# Reviewing a nanobody interface on 5-carboxymethyl-2-hydroxymuconate isomerase

The target is 5-carboxymethyl-2-hydroxymuconate isomerase from *Ferrimonas balearica*, and the binder is a nanobody. Residues are numbered sequentially along each chain as shown, not by an antibody scheme.

Target sequence: MPHLVLEYNEYLINDDALPGILTELHNSALASGEFSAGAIKVRALPVRQALVGGEPAPFAHLTLAILPGRNDATKDALSERLLETLHSVLPPVAAASVEIAELNHYRKWTAAD

Starting binder sequence: EVQLQASGGGFVQPGGSLRLSCAASGATSGLSGGGWFRQAPGKEREFVSAIRLSGDGTHYYADSVKGRFTISRDNSKNTVYLQMNSLRAEDTATYYCAWTRRVSPRAFEIYWGQGTQVTVSS

The two are predicted to dock like this:
């Protein structure tokens, strides 16, 4: 655990660029020191249409889903780090935001070896 | 808050050239980049080009315009420029300039200029 879920307008990111963007988001989460590499899960969800302020507009929104227990300063640092990374990998003409979501019930299955 | 003034559109024959400009004024603290989108009638708005204000000015182009369009900036005037060469009929659209500004530790917001019509026809 964590999950990084990127929602983005389809026309903002070429499919060729997407794997590199996901890798940069993974590396940013890892560099925070908050997570082990094997626990980090990153994925992208293309959005066909979006409105910003009532008008069609490009945006990207990153949700970082984590277990509860981290203090506000740590969550602020995580969200700020991930926003910098997100902005650095996108064309600088999109609305961009990051949120932290704390999950109160989470289970996973892990295959041994 | 942030005001964007775009100019430079018009009518041109195929193969011709036009240059668009977009100046930002007002609350310009935190501006991070600028660029263009375009929208033809009945079609969705699509990305054309963008440039960062920082560093050497990393720039981006949609595949459909790469090699024909050139984006540039003048940070002293808070202005971005789009030089459009080898124009084709499919480049006919309303062109919208856009700028981004950091508004919080967790968000960048986009601001739009007025649309500028570009018409490429013989």
């Amino acid at each position: 655990m964590p999950h990084l879920v990127l929602e983005y307008n389809e026309y903002l990111i070429n499919d060729d660029a997407l794997p590199g963007i996901l890798t940069e988001l993974h590396n940013s989460a890892l560099a925070s020191g908050e997570f082990s590499a094997g626990a980090i899960k990153v994925r992208a969800l293309p959005v066909r249409q979006a409105l910003v302020g009532g008008e069609p507009a490009p945006f990207a929104h990153l949700t970082l889903a984590i277990l509860p227990g981290r203090n506000d300063a740590t969550k602020d640092a995580l969200s700020e780090r991930l926003l910098e990374t997100l902005h650095s990998v996108l064309p600088p003409v999109a609305a961009a935001s990051v949120e932290i979501a704390e999950l109160n019930h989470y289970r996973k299955w892990t295959a041994a070896d | 808050e942030v005001q964007l003034q775009a100019s430079g559109g018009g009518f041109v024959q195929p193969g011709g050239s036009l240059r668009l400009s977009c100046a930002a004024s007002g609350a310009t603290s935190g501006l991070s980049g600028g660029g263009w989108f375009r929208q033809a009638p009945g079609k969705e708005r699509e990305f054309v080009s963008a440039i960062r204000l920082s560093g050497d000015g990393t720039h981006y182009y949609a595949d459909s315009v790469k090699g024909r369009f050139t984006i540039s900036r003048d940070n002293s005037k808070n202005t971005v420029y789009l030089q459009m060469n080898s124009l084709r009929a499919e480049d006919t659209a309303t062109y919208y300039c856009a700028w981004t500004r950091r508004v919080s530790p967790r968000a960048f917001e986009i601001y739009w200029g007025q649309g500028t019509q570009v018409t490429v026809s013989s």

The site combines helical residues between Asp76 and Val89, the loop Leu90 to Ala94, and the strand Ala95 to Val98, with Tyr11, Ala57 and Pro58 alongside. It offers acids at Asp76, Glu80 and Glu84, a histidine at His87, and a largely nonpolar loop.

In the starting model, binder Arg102 and Arg106 in CDR3 pair with the acids. Arg52 in CDR2 reaches His87 and the backbone around it, while Phe37, Phe47, Ala50 and Ile110 cover the loop. Every structure and every outcome here is computed, not measured, and the predicted effects on binding may be mistaken.

Each round starts from the best design so far, the incumbent.

## 1. Pro105Ile

This CDR3 edit ranks better than the starting design, so Ile105 is carried forward. Pro105 sits close to target Ser79, Glu80 and Leu83 without making much of them. Ile105 packs against Asp76 and Glu80. The larger aliphatic side chain probably helps by covering more of the helix surface, including the nonpolar parts of those acidic residues.

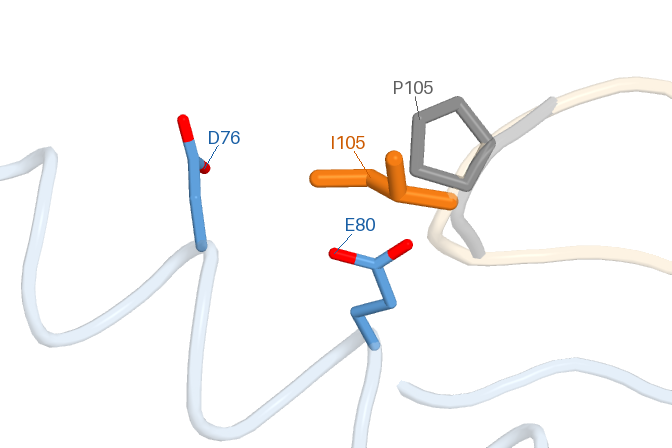
Pro105Ile, with the old side chain gray, the new one orange, and target Asp76 and Glu80 blue. Throughout, dashed lines are the polar contacts of just the one model drawn; the discussion ignores those that don't recur across predictions.

## 2. Phe108Tyr

Predicted affinity is essentially unchanged, and the incumbent keeps Phe108. That CDR3 residue packs on target Leu83 and His87 and pairs backbone to backbone with Ala96. Tyr108 keeps all of this and adds packing and a hydrogen bond to Glu84. The added hydroxyl finds a partner, yet the model shows no net benefit, perhaps because burying a polar group carries its own cost.

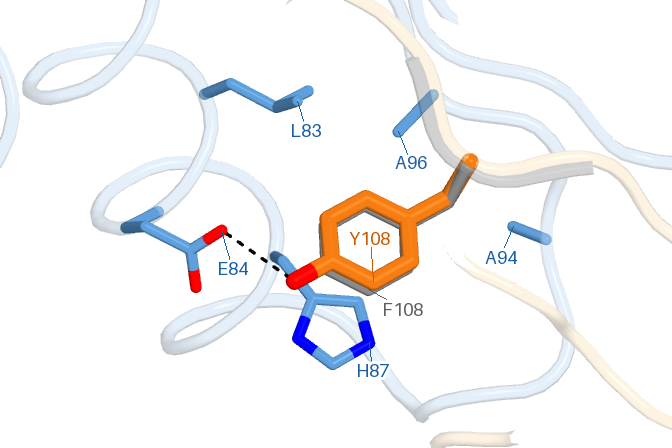
Phe108Tyr beside target Leu83, Glu84, His87, Ala94 and Ala96.

## 3. Gly35Val + Arg52Ile

The pair ranks far worse and is dropped. In the incumbent, Gly35 in CDR1 lies near target Val93 with little contact, while the Arg52 side chain hydrogen-bonds to His87 and to the backbone of His87, Ser88 and Leu90. With both edits, the model no longer settles on a reliable binding arrangement. Isoleucine cannot replace arginine's hydrogen bonds, which may contribute, but this round cannot divide the blame.

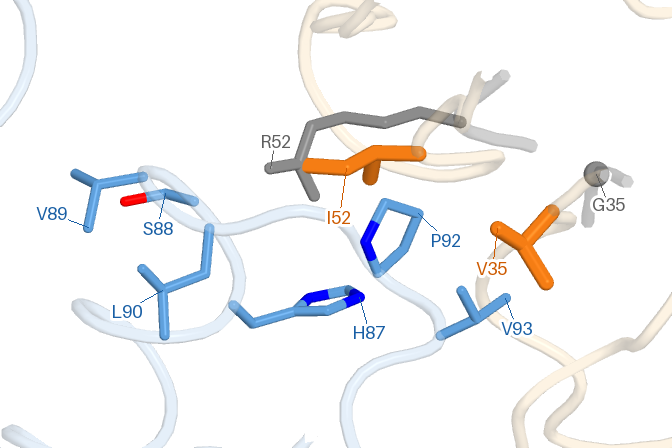
Gly35Val and Arg52Ile near target His87, Ser88, Val89, Leu90, Pro92 and Val93.

## 4. Arg106Ile

Predicted affinity is lower, so Arg106 stays. This CDR3 arginine forms a salt bridge with target Asp76, packs on Ser79 and shares a backbone-to-backbone hydrogen bond with Val98. Ile106 retains only the backbone link. Phe108 gains packing on Ala96, but that does not rescue the ranking. Losing the positive charge opposite Asp76 is the likely reason.

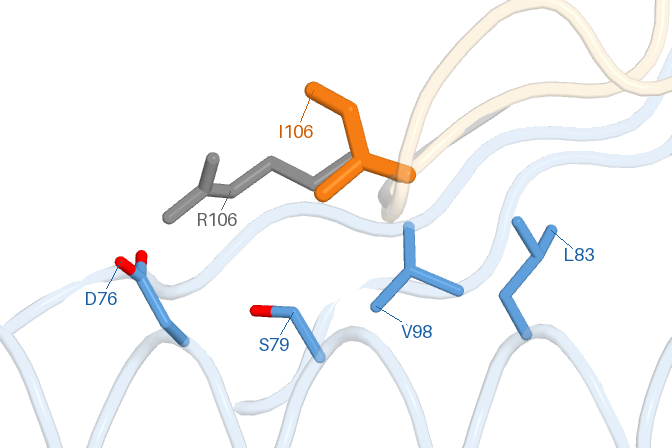
Arg106Ile beside target Asp76, Ser79, Leu83 and Val98.

## 5. Ile110Thr

The edit ranks about level with the incumbent, which is retained. Ile110, late in CDR3, packs on target Pro58, Val93 and Ala94. Thr110 gives up that packing and instead hydrogen-bonds through its side chain to the backbone of Val93 and Ala95. The two kinds of contact appear to offset each other, polar bonds standing in for nonpolar cover.

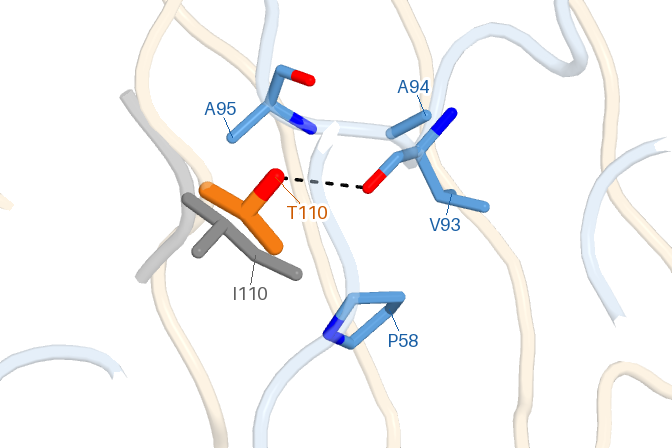
Ile110Thr beside target Pro58, Val93, Ala94 and Ala95.

## 6. Arg52Tyr + Arg106Lys

Together these edits rank far worse, and both arginines remain. Tyr52 packs on target His87 and Pro92 and hydrogen-bonds to the backbone of His87 and Leu90, but loses the bonds to Ser88's backbone and His87's side chain. Lys106 keeps its packing on Ser79 and the backbone link to Val98, but not the salt bridge to Asp76. The loss of that charge pairing may matter; the separate contributions remain unknown.

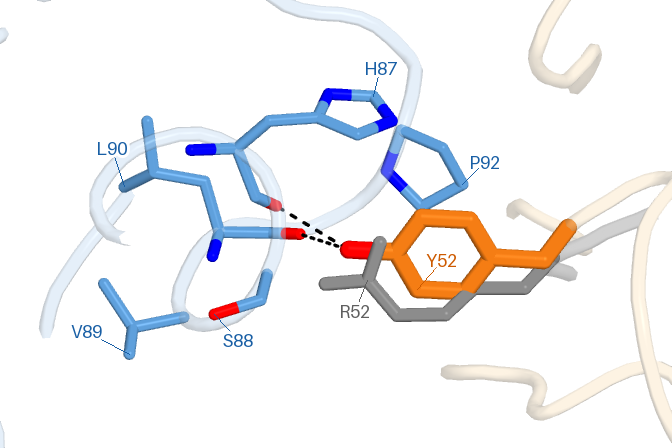
Arg52Tyr near target His87, Ser88, Val89, Leu90 and Pro92.

## 7. Ile51Leu + Arg52Lys

This CDR2 pair is predicted to bind with lower affinity, and the incumbent stands. Residue 51 has only a marginal contact with target Pro92 in either form. Lys52 still packs on Pro92 and bonds to the backbone of Ser88, but misses His87 and Leu90. Lysine's simpler polar end probably serves this hydrogen-bonding site less well than arginine's, although the Leu51 edit came with it.

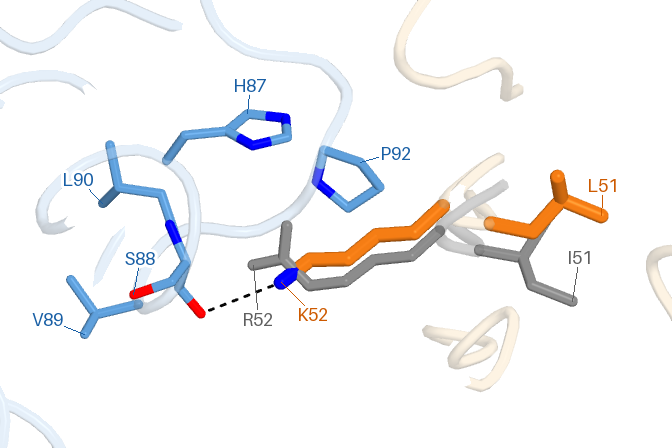
Ile51Leu and Arg52Lys near target His87, Ser88, Val89, Leu90 and Pro92.

## 8. Ala107Ser

There is no meaningful change in ranking, so Ala107 is kept. Both alanine and serine at this CDR3 position pack on target Ser97, and Phe108 gains packing on Ala96 in the variant. Serine is only slightly larger and its hydroxyl makes no recorded bond to the target, which fits the flat result.

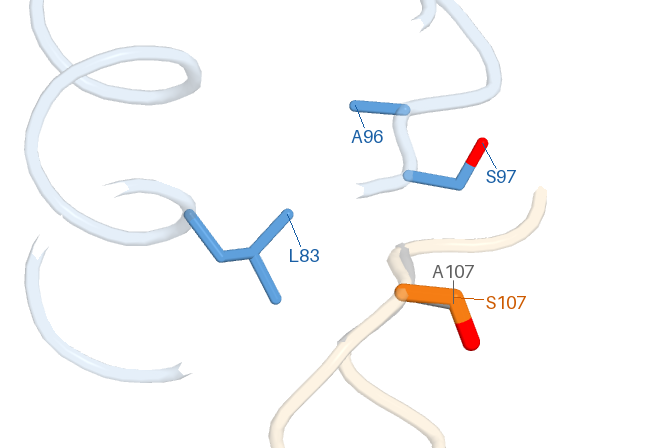
Ala107Ser beside target Leu83, Ala96 and Ser97.

## 9. Ser32Gly + Arg102Lys

The combination ranks better and becomes the incumbent. Ser32 in CDR1 had a hydrogen bond to target His87; Gly32 has none, but binder Thr100 now bonds to His87. Lys102 in CDR3 preserves Arg102's salt bridges to Glu80 and Glu84, as its positive charge allows. Some packing by Arg106 on Ser79 and by Ile110 on Ala94 disappears. The contacts do not clearly explain the gain, and neither edit can claim it alone.

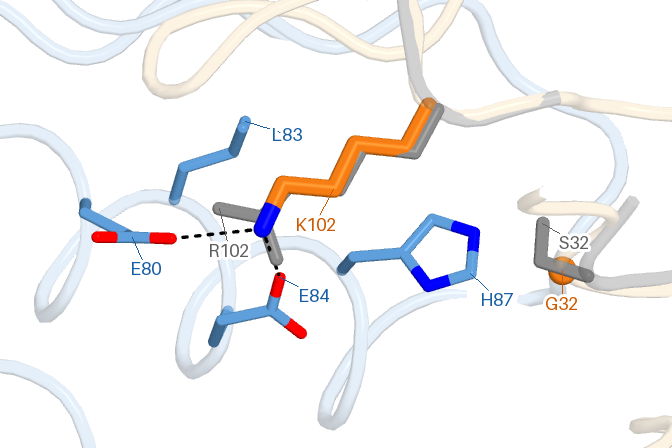
Ser32Gly and Arg102Lys beside target Glu80, Leu83, Glu84 and His87.

## 10. Arg52His

Predicted affinity is higher, and His52 is carried forward. Arg52 made several hydrogen bonds around target His87, Ser88 and Leu90. His52 makes fewer, keeping one to the backbone of Leu90, but packs on His87, Ser88 and Pro92. Tyr60 also gains a bond to Leu90's backbone, and Ile110 regains packing on Ala94. A compact aromatic ring that is also polar seems to suit this mixed surface.

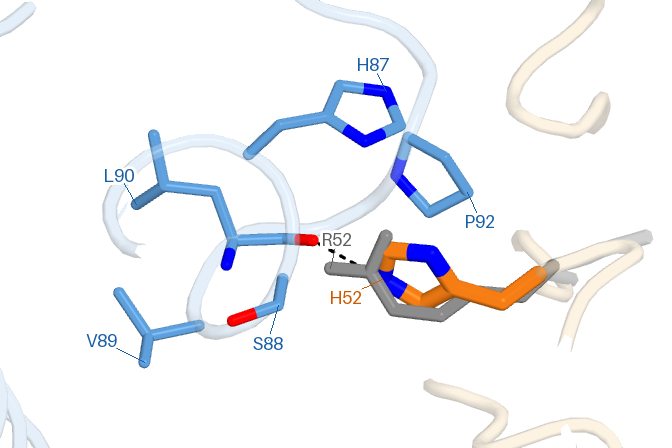
Arg52His near target His87, Ser88, Val89, Leu90 and Pro92.

## 11. Gly35Leu + Ile110Thr

This pair ranks far worse, and the incumbent is unchanged. Gly35 lies near target Val93, and Ile110 packs on Pro58, Val93, Ala94 and Ala95. With both replaced, the predicted complex loses its dependable arrangement. Thr110 alone was neutral in an earlier background, so suspicion falls on the bulk of Leu35, though a combined effect remains possible.

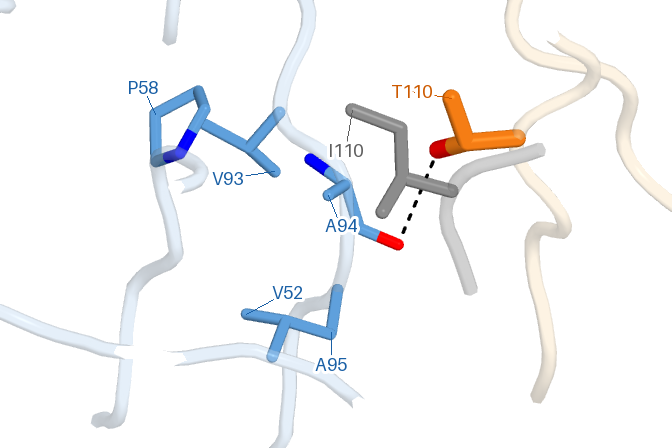
Ile110Thr beside target Val52, Pro58, Val93, Ala94 and Ala95.

## 12. Gly35Ile

On its own, this CDR1 edit ranks far worse, and Gly35 stays. Ile35 actually gains packing on target Pro92 and Val93. Elsewhere, Phe47 loses Pro91, Ala50 loses Val93, and Tyr60 loses its bond to Leu90's backbone. The added bulk probably disturbs neighbouring contacts that are worth more than those it brings.

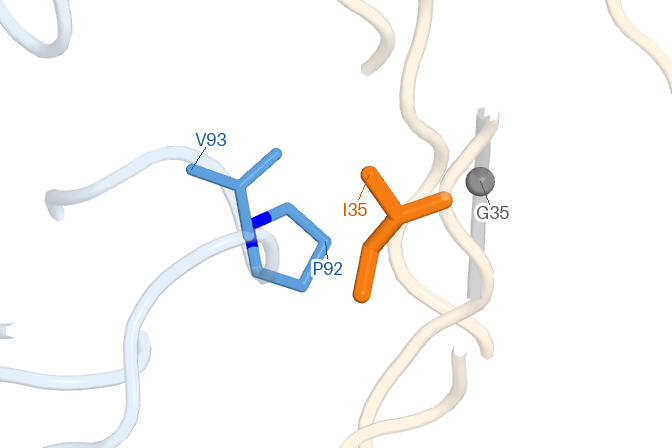
Gly35Ile beside target Pro92 and Val93.

## 13. His52Phe

The edit ranks worse, leaving His52 in place. Phe52 packs on the same target residues, His87, Ser88 and Pro92, but cannot make histidine's hydrogen bond to the backbone of Leu90. Tyr60 loses its bond there as well. With the packing partners unchanged, the missing polar contacts are the likeliest cause.

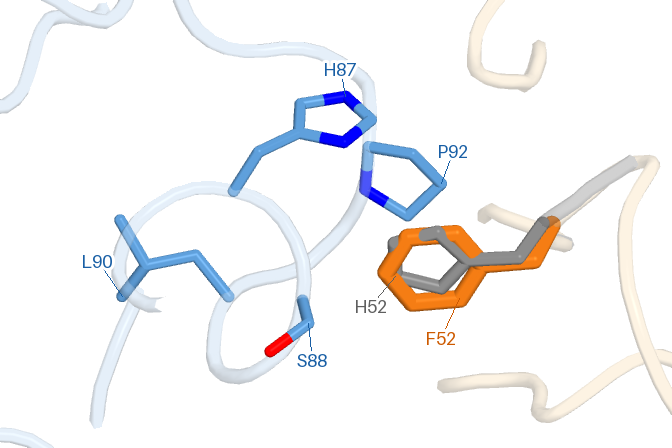
His52Phe beside target His87, Ser88, Leu90 and Pro92.

## 14. Ala107Met

Predicted affinity barely moves, and Ala107 remains. Despite its much longer side chain, Met107 makes no more of target Leu83, Ala96 and Ser97 than alanine does: both have only slight contact. Framework residue Glu44 gains a hydrogen bond to Gln49, without visible benefit to the ranking.

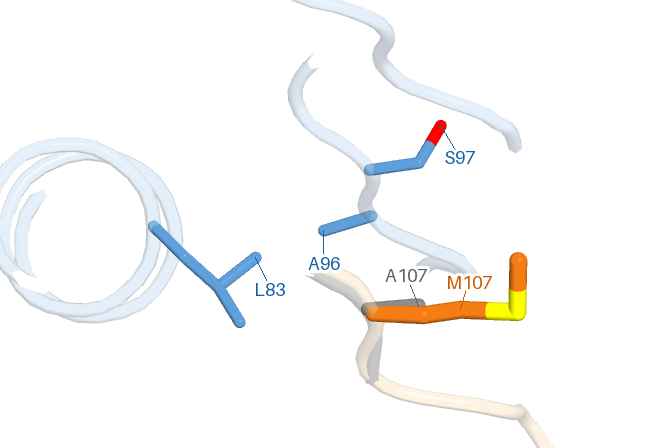
Ala107Met beside target Leu83, Ala96 and Ser97.

## 15. Gly35Phe

This ranks far worse, so the incumbent keeps its glycine. Gly35 needs little direct contact with target Val93 to do its job. With Phe35, no trustworthy binding arrangement emerges, so there are no new contacts to interpret. A large aromatic side chain is probably too bulky here.

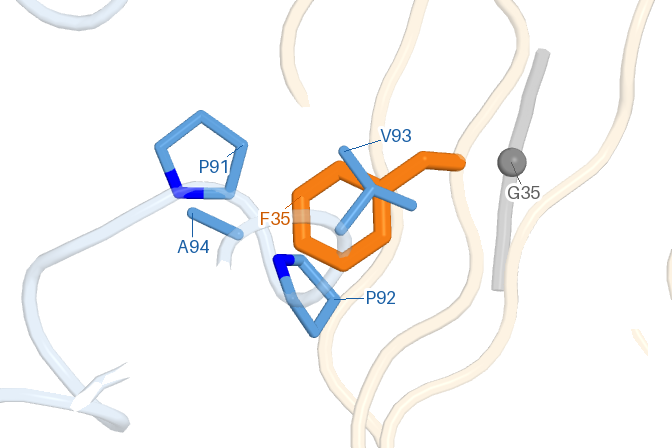
Gly35Phe laid onto the earlier design's pose, with target Pro91, Pro92, Val93 and Ala94.

## 16. Ile110Pro

The result is a near tie, and Ile110 is retained. Pro110 packs only on target Ala95, giving up Pro58, Val93 and Ala94, while Trp112 also loses Pro58. In return, Thr100 gains a backbone-to-backbone hydrogen bond with Pro92, and Lys102 packs on Glu80. These gains may compensate for the smaller nonpolar contact.

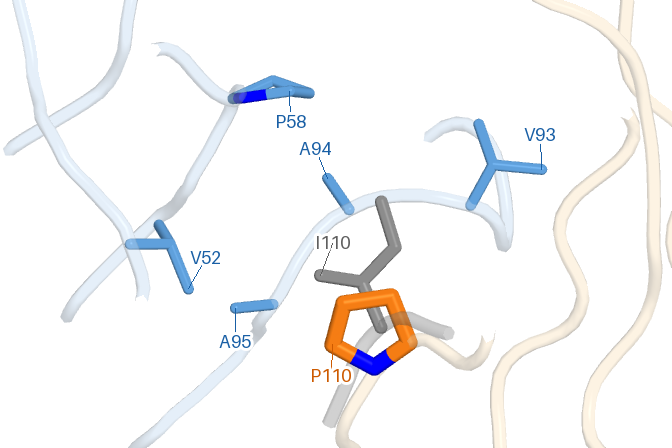
Ile110Pro beside target Val52, Pro58, Val93, Ala94 and Ala95.

## 17. Phe108Leu + Glu109His

The pair ranks far worse and is not adopted. Leu108 still packs on target Leu83 and His87, adds Ala96, and keeps the backbone link there. His109 loses Glu109's slight contact with Ala95. Thr100 shifts too, losing its bond to His87 and its packing on Val93 and Ala94 while gaining bonds to Pro92 and Val93. Losing the aromatic ring may hurt, but the contacts do not fully explain so large a drop.

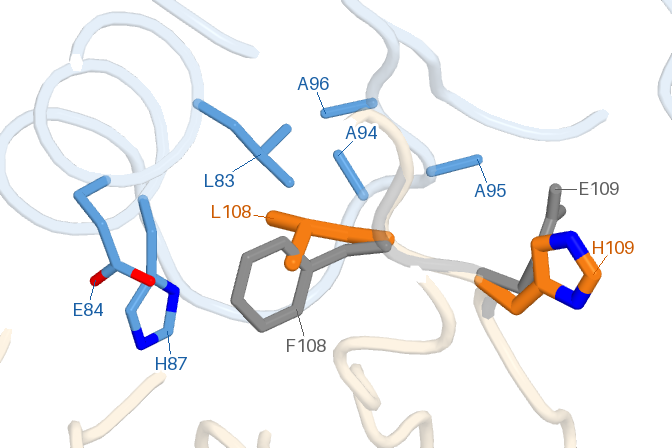
Phe108Leu and Glu109His near target Leu83, Glu84, His87, Ala94, Ala95 and Ala96.

## 18. Gly33Asn + Phe108His

Again the ranking is far worse, and both original residues stay. Gly33 in CDR1 sits near target Pro92; Phe108 packs on Leu83 and His87. The double variant yields no dependable interface. Histidine is more polar than phenylalanine and may suit Leu83 less well, but Asn33 also adds bulk, and the two effects cannot be separated.

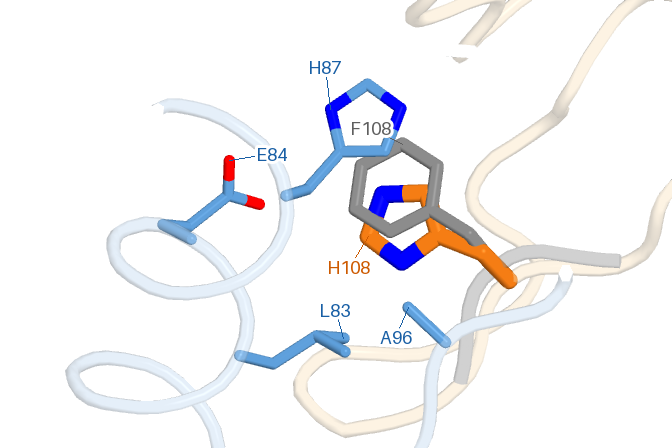
Phe108His laid onto the earlier design's pose, with target Leu83, Glu84, His87 and Ala96.

## 19. Ser104Tyr

Predicted affinity is lower, and Ser104 is kept. This CDR3 serine only grazes target Leu83. Tyr104 does not hold even that contact, and Ile110 loses its packing on Ala94. The large aromatic side chain apparently finds no useful place against the target.

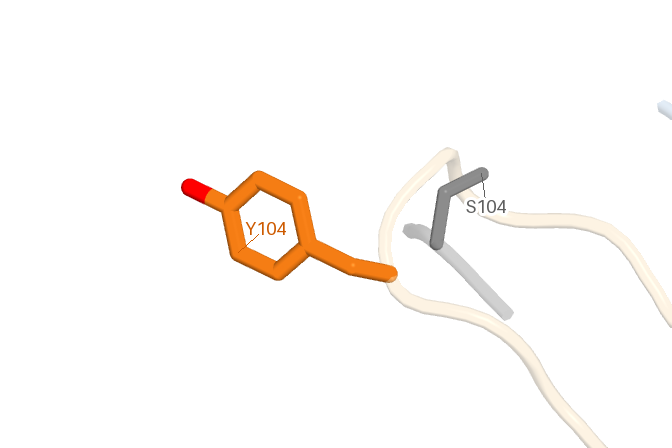
Ser104Tyr, with no target residue close enough to be drawn.

## The final design

The overall best is the design from round 10, carrying Ser32Gly, Arg52His, Arg102Lys and Pro105Ile. It ranks far better than the start, and its predicted interface is confident.

Final binder sequence: EVQLQASGGGFVQPGGSLRLSCAASGATSGLGGGGWFRQAPGKEREFVSAIHLSGDGTHYYADSVKGRFTISRDNSKNTVYLQMNSLRAEDTATYYCAWTRKVSIRAFEIYWGQGTQVTVSS

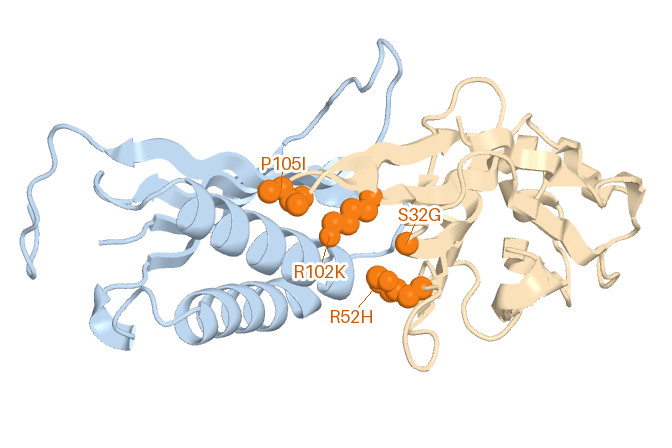
The whole final complex, with the target pale blue, the binder pale orange, and side chains that differ from the start shown as orange spheres.

## What this target wants from a binder

The predictions favor positive charge facing the acidic helix. Position 102 works as lysine, which keeps both salt bridges to Glu80 and Glu84, while Arg106 pairs with Asp76 and ranks worse when replaced by isoleucine. Lysine at 106 was tried only beside Tyr52, so its own cost is uncertain. Between these charges, Ile105 adds useful aliphatic packing.

Near His87 and Leu90, position 52 favors a side chain that both packs and hydrogen-bonds. Histidine outranks arginine and phenylalanine in direct comparisons; the isoleucine, tyrosine and lysine variants all fell short, but in company with other edits.

Position 108 favors an aromatic ring against Leu83 and His87: phenylalanine and tyrosine rank alike. Leucine and histidine appeared only in failing pairs, so the case against them is weaker. Position 110 tolerates isoleucine, threonine or proline, and position 107 accepts alanine, serine or methionine; neither offered a gain.

The clearest thing to avoid is bulk at position 35. Isoleucine and phenylalanine each ranked far worse alone, and valine and leucine did so in pairs. Keep glycine there, leaving Phe47, Ala50 and Tyr60 free to cover the Leu90 to Val93 loop. Tyrosine at 104 is also disfavored. More contact is not automatically better here: the predictions favor edits that add chemistry without disturbing the neighbours.